Researcher: The target is a thylakoid-associated protein from Nostocales, possibly just one domain of it. Where does the antibody Fv sit?

Modeller: On a mostly helical surface with a short connecting loop. The structures and binding effects are all computed estimates that await experimental testing.

Researcher: The target sequence is: MTEQELLEAMKLTIIARDWQGYLSFRRQLIALDPKFQSKMRAFYEELSDADLIAYADYFGFDQKLPNHIKEYLKIKEKAKQEERERLAQERTSAWETTIQSSKPILRKPSKD

The starting Fv is: VH: QVQLVQSGAELKKPGASVKLSCKASGYTLTIFYYSWVKQATGQGLEWIGEIILGNGKAYYNEKFKGRATLTADKSTSTAYMELRSLRSEDSAVYFCARALHGSPLLIWGTGTTVTVSS VL: DIQMTQSPSSLSASVGDRVTITCKASDHIDNYLAWYQQKPGQAPRLLISGARFPITGVPSRFSGSGTGKDYTLTISSLQPEDFATYYCQQYYSRPRTFGGGTKVEIK

Numbering is sequential along each chain, and residues without VH or VL belong to the target. What does a first step of VH tyrosine 27 to tryptophan with VL proline 54 to glycine do?

Modeller: It is predicted to be very harmful. VH Tyr27 originally rests against Glu8, and the VL Pro54 backbone hydrogen-bonds to Arg17. The variant has no reliable placement, so either the bulkier ring or a looser backbone could be responsible.

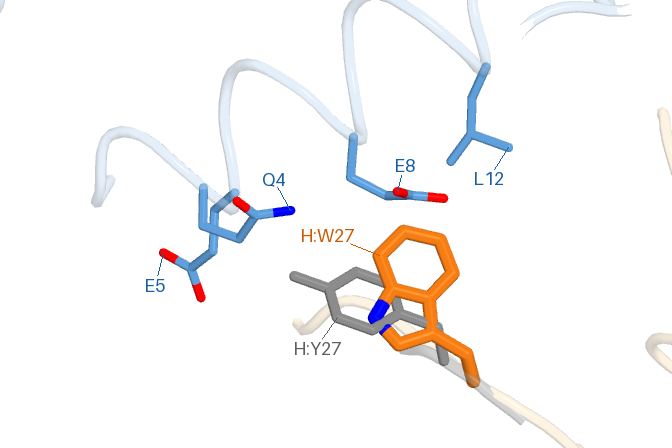
VH tyrosine 27 to tryptophan is overlaid on the earlier pose near Glu8 and Leu12, with the old side chain gray, the new one orange and target residues blue. These views use one predicted model apiece and draw its polar contacts as dashes; the text goes by what most predictions agree on, which may be fewer bonds.

Researcher: What about VH leucine 105 to tyrosine?

Modeller: Predicted binding is improved, and this becomes the working design. Neither side chain keeps contact with the target, but VH Leu100 now also reaches Leu12. The effect may be indirect, through the shape of CDR-H3.

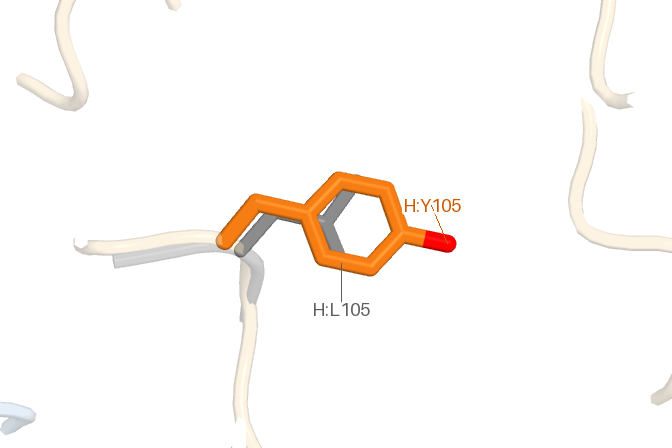
VH leucine 105 to tyrosine is shown with no target residue close enough to draw.

Researcher: And VH serine 103 to arginine?

Modeller: That is predicted to destabilize the complex greatly, so serine stays. Its hydroxyl hydrogen-bonds to Asp18. Arginine offers a complementary charge but yields no trustworthy pose, perhaps because it is too long for the space.

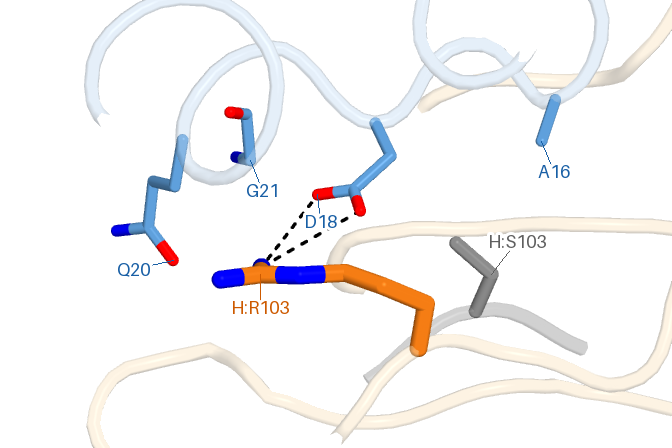
VH serine 103 to arginine is shown with Ala16, Asp18, Gln20 and Gly21.

Researcher: How does VL threonine 56 to serine fare?

Modeller: Predicted binding is essentially unchanged, and threonine is kept. It hydrogen-bonds to Arg17 and Asp51 and leans on Ala50, whereas serine only grazes these and Ser48. The contacts don't explain why that costs so little.

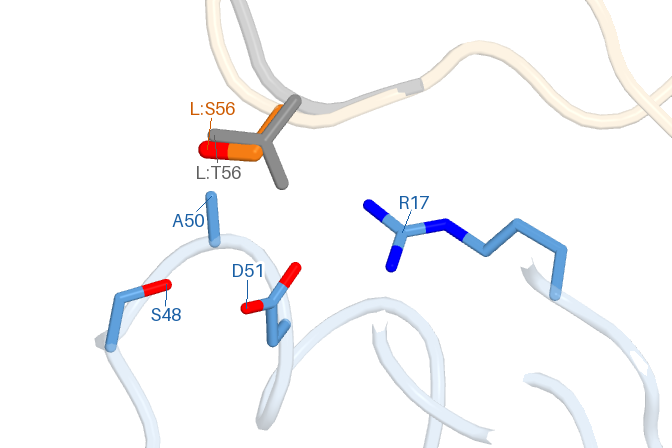
VL threonine 56 to serine is shown with Arg17, Ser48, Ala50 and Asp51.

Researcher: Take VH leucine 100 to asparagine with VH proline 104 to leucine.

Modeller: The pair is computed to be unfavorable and is dropped. VH Asn100 keeps Leu12 and swaps packing against Ala9 for a hydrogen bond to its backbone. VH Leu104 meets Asp18, where proline only brushed Ala16. VH His101 takes over the Asp18 hydrogen bond from VH Ser103, suggesting a rearranged loop. Placing a polar amide on a nonpolar patch may also cost something.

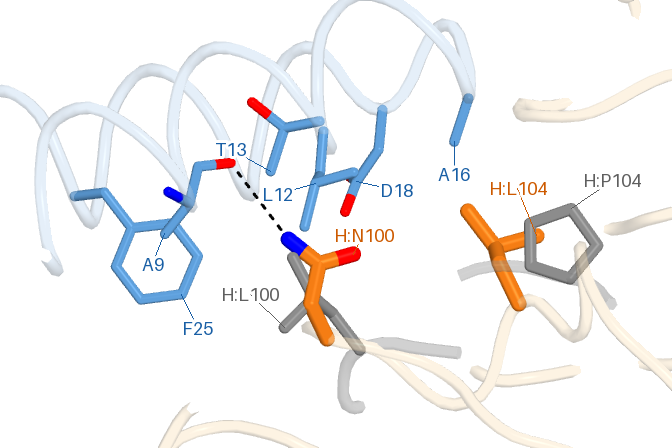
VH leucine 100 to asparagine and proline 104 to leucine are shown with Ala9, Leu12, Ala16 and Asp18.

Researcher: What of VH tyrosine 27 to threonine with VL phenylalanine 53 to histidine?

Modeller: The predicted effect is strongly negative, and both are discarded. In the working design, VH Tyr27 hydrogen-bonds to Glu8 and touches Leu12, while VL Phe53 lies against Arg17, Trp19 and Tyr58. The variant's position is uncertain, but threonine may be too short, or histidine too polar for its aromatic neighbors.

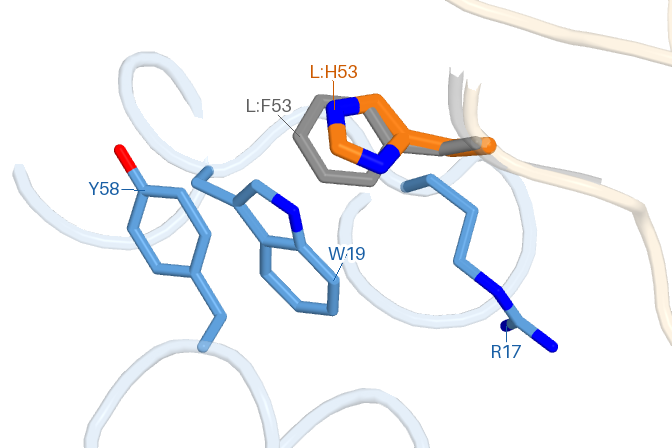
VL phenylalanine 53 to histidine is shown with Arg17, Trp19 and Tyr58.

Researcher: Suppose we combine VH leucine 29 to histidine and VL proline 54 to glutamine.

Modeller: Predicted binding is sharply reduced, so neither is kept. VH Leu29 fits along the helix at Glu5, Glu8 and Ala9, and VL Pro54 may hold its backbone ready for Arg17. No dependable pose emerges. Both replacements of this proline accompany large losses, though each comes with another mutation.

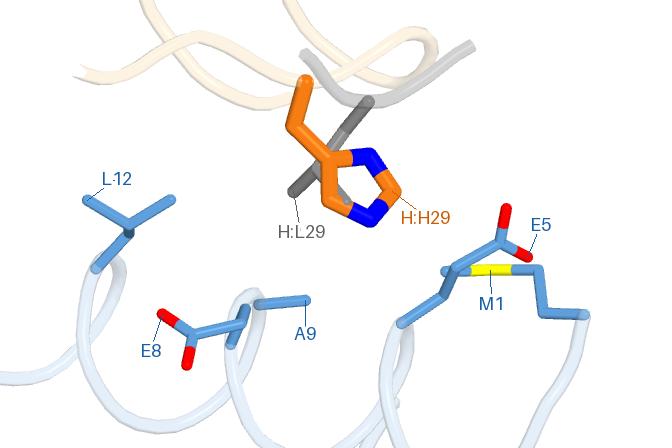
VH leucine 29 to histidine is shown with Glu5, Glu8 and Ala9.

Researcher: How about VH tyrosine 27 to lysine with VH leucine 106 to methionine?

Modeller: Together they are predicted to be helpful, and both enter the working design. VH Lys27 gives up Leu12 but replaces the hydrogen bond to Glu8 with a salt bridge. VH Met106 touches Ala16 where leucine touched Ile15. Charge pairing is a plausible reason, although the two effects aren't separated.

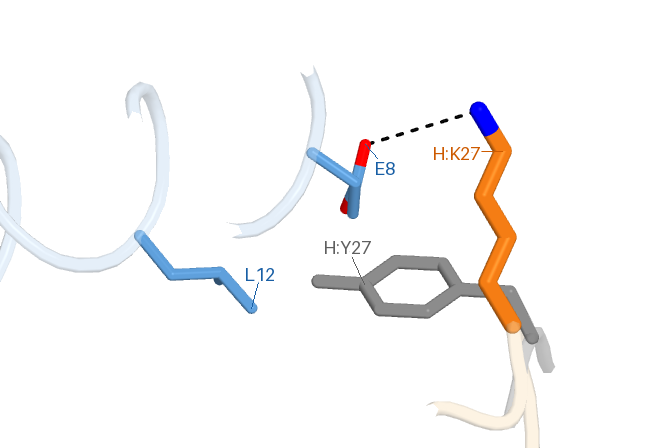
VH tyrosine 27 to lysine is shown with Glu8 and Leu12.

Researcher: And VH methionine 106 to leucine with VL tyrosine 91 to lysine?

Modeller: This step is predicted to stabilize the complex and is carried forward. The restored VH Leu106 moves from Ala16 back to Ile15, a natural match of branched nonpolar side chains. VL position 91 has no lasting target contact as either residue, so contacts can't explain any share it has.

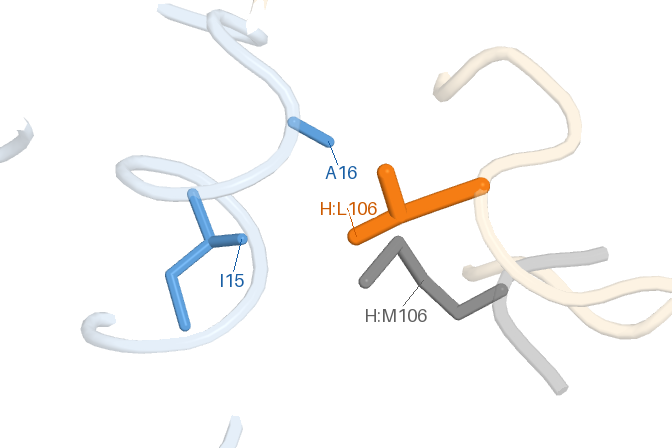
VH methionine 106 to leucine is shown with Ile15 and Ala16.

Researcher: What happens with VL serine 49 to arginine?

Modeller: It is computed to be highly unfavorable, and serine remains. This framework residue hydrogen-bonds to the Ala16 backbone and sits against Arg17. Arginine leaves the binding mode unresolved, possibly through crowding and like-charge repulsion.

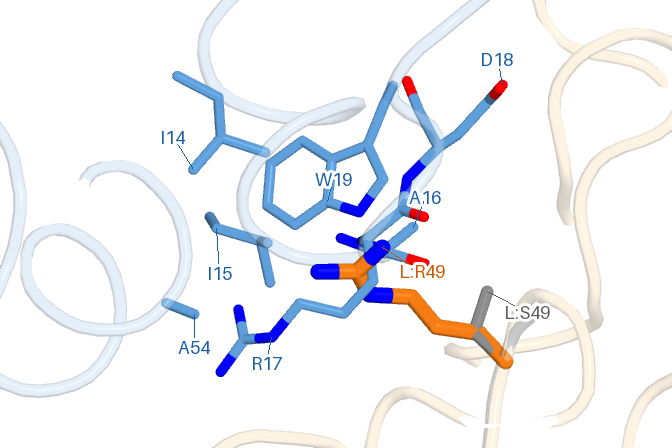
VL serine 49 to arginine is overlaid on the earlier pose near Ala16, Arg17 and Asp18.

Researcher: Consider VH serine 103 to glycine with VL arginine 94 to glutamate.

Modeller: Predicted binding is reduced, and the pair is set aside. Glycine lacks the hydroxyl that bonds to Asp18 and only skims that residue. VH Ile31 also loses Phe25, and VH Leu100 loses Leu12. VL position 94 stays off the interface, so the missing hydroxyl is the likelier cause, though the charge reversal could contribute.

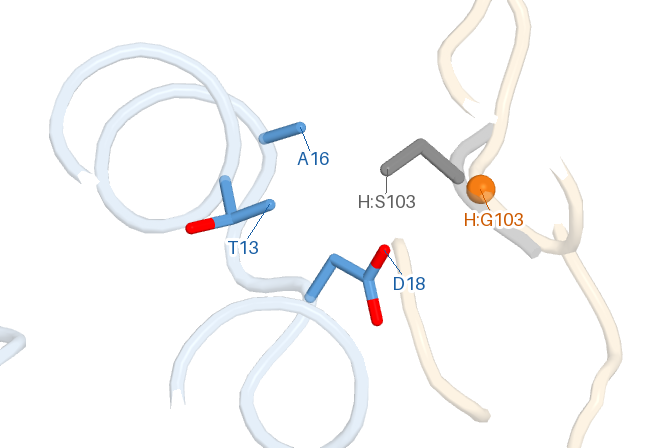
VH serine 103 to glycine is shown with Thr13, Ala16 and Asp18.

Researcher: What about VL serine 93 to threonine?

Modeller: It is predicted to be harmless but brings no clear gain, so the working design stands. Neither residue consistently engages the target, which probably leaves the extra methyl little to affect.

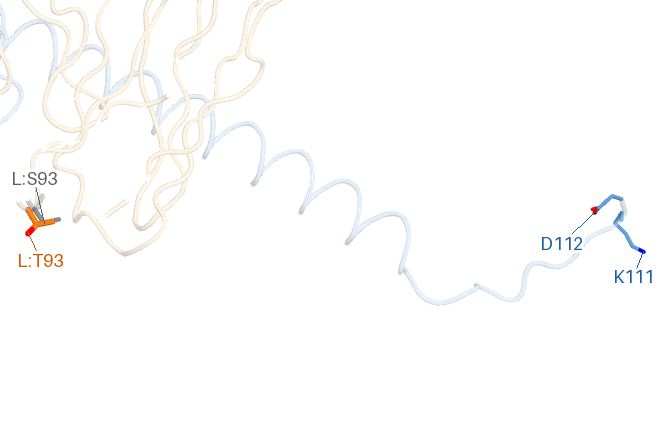
VL serine 93 to threonine is shown with Lys111 and Asp112.

Researcher: And VH glycine 102 to serine with VL phenylalanine 53 to isoleucine?

Modeller: The predicted effect is negative, and neither is adopted. VH Ser102 hydrogen-bonds to Asp18, which glycine hardly reaches, and VL Ile53 still meets Arg17, Trp19 and Tyr58. However, VL Pro54 loses its bond to Arg17 and VL Thr56 its bond to Asp51, despite a new one from VL Ser49 to the Arg17 backbone. The flat ring may seat CDR-L2 better.

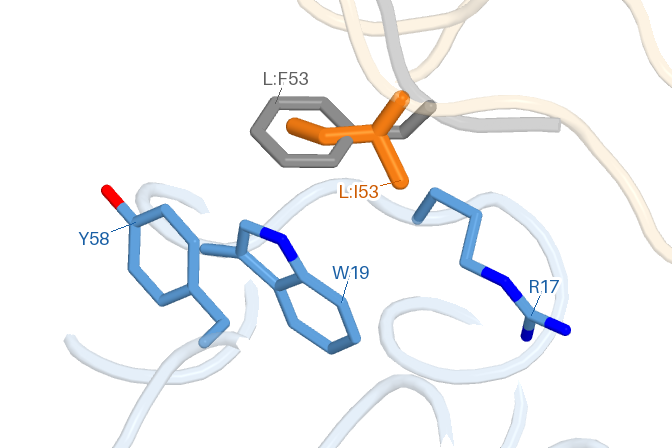
VL phenylalanine 53 to isoleucine is shown with Arg17, Trp19 and Tyr58.

Researcher: How do VL tyrosine 32 to tryptophan and VL glycine 50 to valine do?

Modeller: They are predicted to be harmful and are left out. VL Trp32 turns a glancing contact with Gln20 into real packing, and VL Val50 newly brushes Arg17, but VH Leu100 loses its contact with Phe25. The added bulk may shift the Fv off that nonpolar patch.

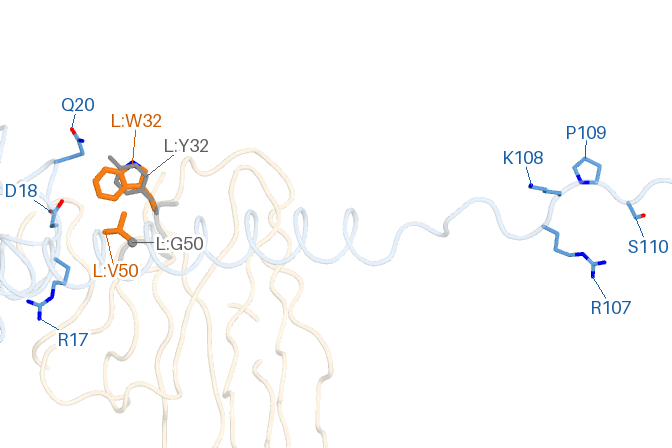
VL tyrosine 32 to tryptophan and glycine 50 to valine are shown with Arg17, Asp18 and Gln20.

Researcher: What about VL serine 49 to tryptophan with VL isoleucine 55 to tyrosine?

Modeller: That is predicted to destabilize the complex severely, so both are dropped. VL Ser49 and VL Ile55 each contact Ala16, and with rings in their place no convincing pose appears. As with arginine at VL position 49, lack of room seems likely.

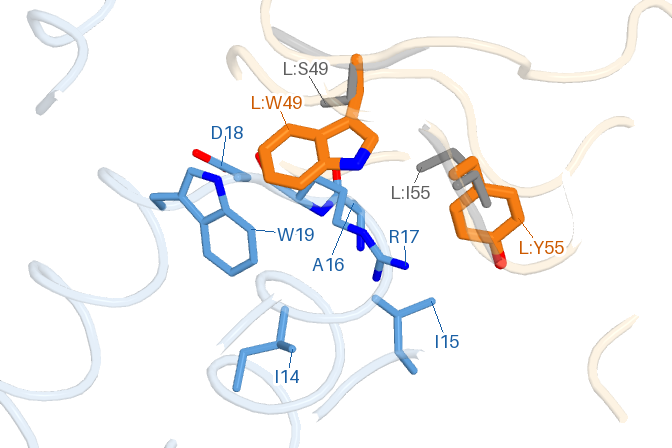
VL serine 49 to tryptophan and isoleucine 55 to tyrosine are overlaid on the earlier pose near Ala16 and Arg17.

Researcher: And VH lysine 27 to arginine with VL threonine 56 to proline?

Modeller: Predicted binding is greatly reduced, and the working design is retained. VH Arg27 touches Glu8 without the salt bridge. VL Pro56 still meets Arg17 but loses threonine's hydrogen bonds to it and Asp51, and VL Pro54 loses its bond too. Since serine is tolerated at VL position 56, proline's rigidity or missing hydrogen-bond donors may matter, though arginine could share the cost.

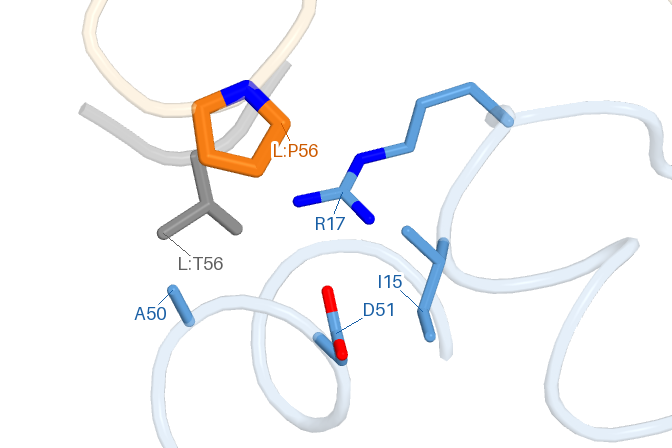
VL threonine 56 to proline is shown with Arg17, Ala50 and Asp51.

Researcher: Which design comes out best overall?

Modeller: The one carrying VH Lys27, VH Tyr105 and VL Lys91. Its predicted binding is greatly improved over the start, and its interface is modelled with confidence.

Its sequence is: VH: QVQLVQSGAELKKPGASVKLSCKASGKTLTIFYYSWVKQATGQGLEWIGEIILGNGKAYYNEKFKGRATLTADKSTSTAYMELRSLRSEDSAVYFCARALHGSPYLIWGTGTTVTVSS VL: DIQMTQSPSSLSASVGDRVTITCKASDHIDNYLAWYQQKPGQAPRLLISGARFPITGVPSRFSGSGTGKDYTLTISSLQPEDFATYYCQQKYSRPRTFGGGTKVEIK

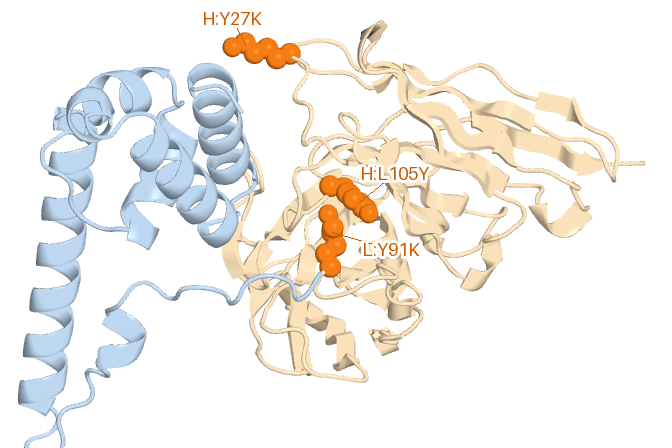
The final complex shows the target in pale blue, the binder in pale orange and the side chains that differ from the start as orange spheres.

Researcher: So what does this target want from a binder?

Modeller: The predictions favor lysine at VH position 27 opposite Glu8, and nonpolar VH Leu29, Ile31, Phe32, Leu100 and Leu106 covering the target's Ala9, Leu12, Ile15 and Phe25. Around the target's loop, they favor small hydroxyl side chains: VH Ser103 for Asp18, VL Ser49 for the Ala16 backbone, and threonine or serine at VL position 56 near Arg17 and Asp51. VL Phe53 supplies a ring beside Trp19 and Tyr58, with VL Pro54 and Ile55 alongside. VH Tyr105 appears to help indirectly.

They disfavor arginine at VH position 103 and bulky residues at VL position 49. Less certainly, because the mutations come in pairs, they argue against replacing VL Pro54, putting proline at VL position 56, or making the nonpolar contacts polar.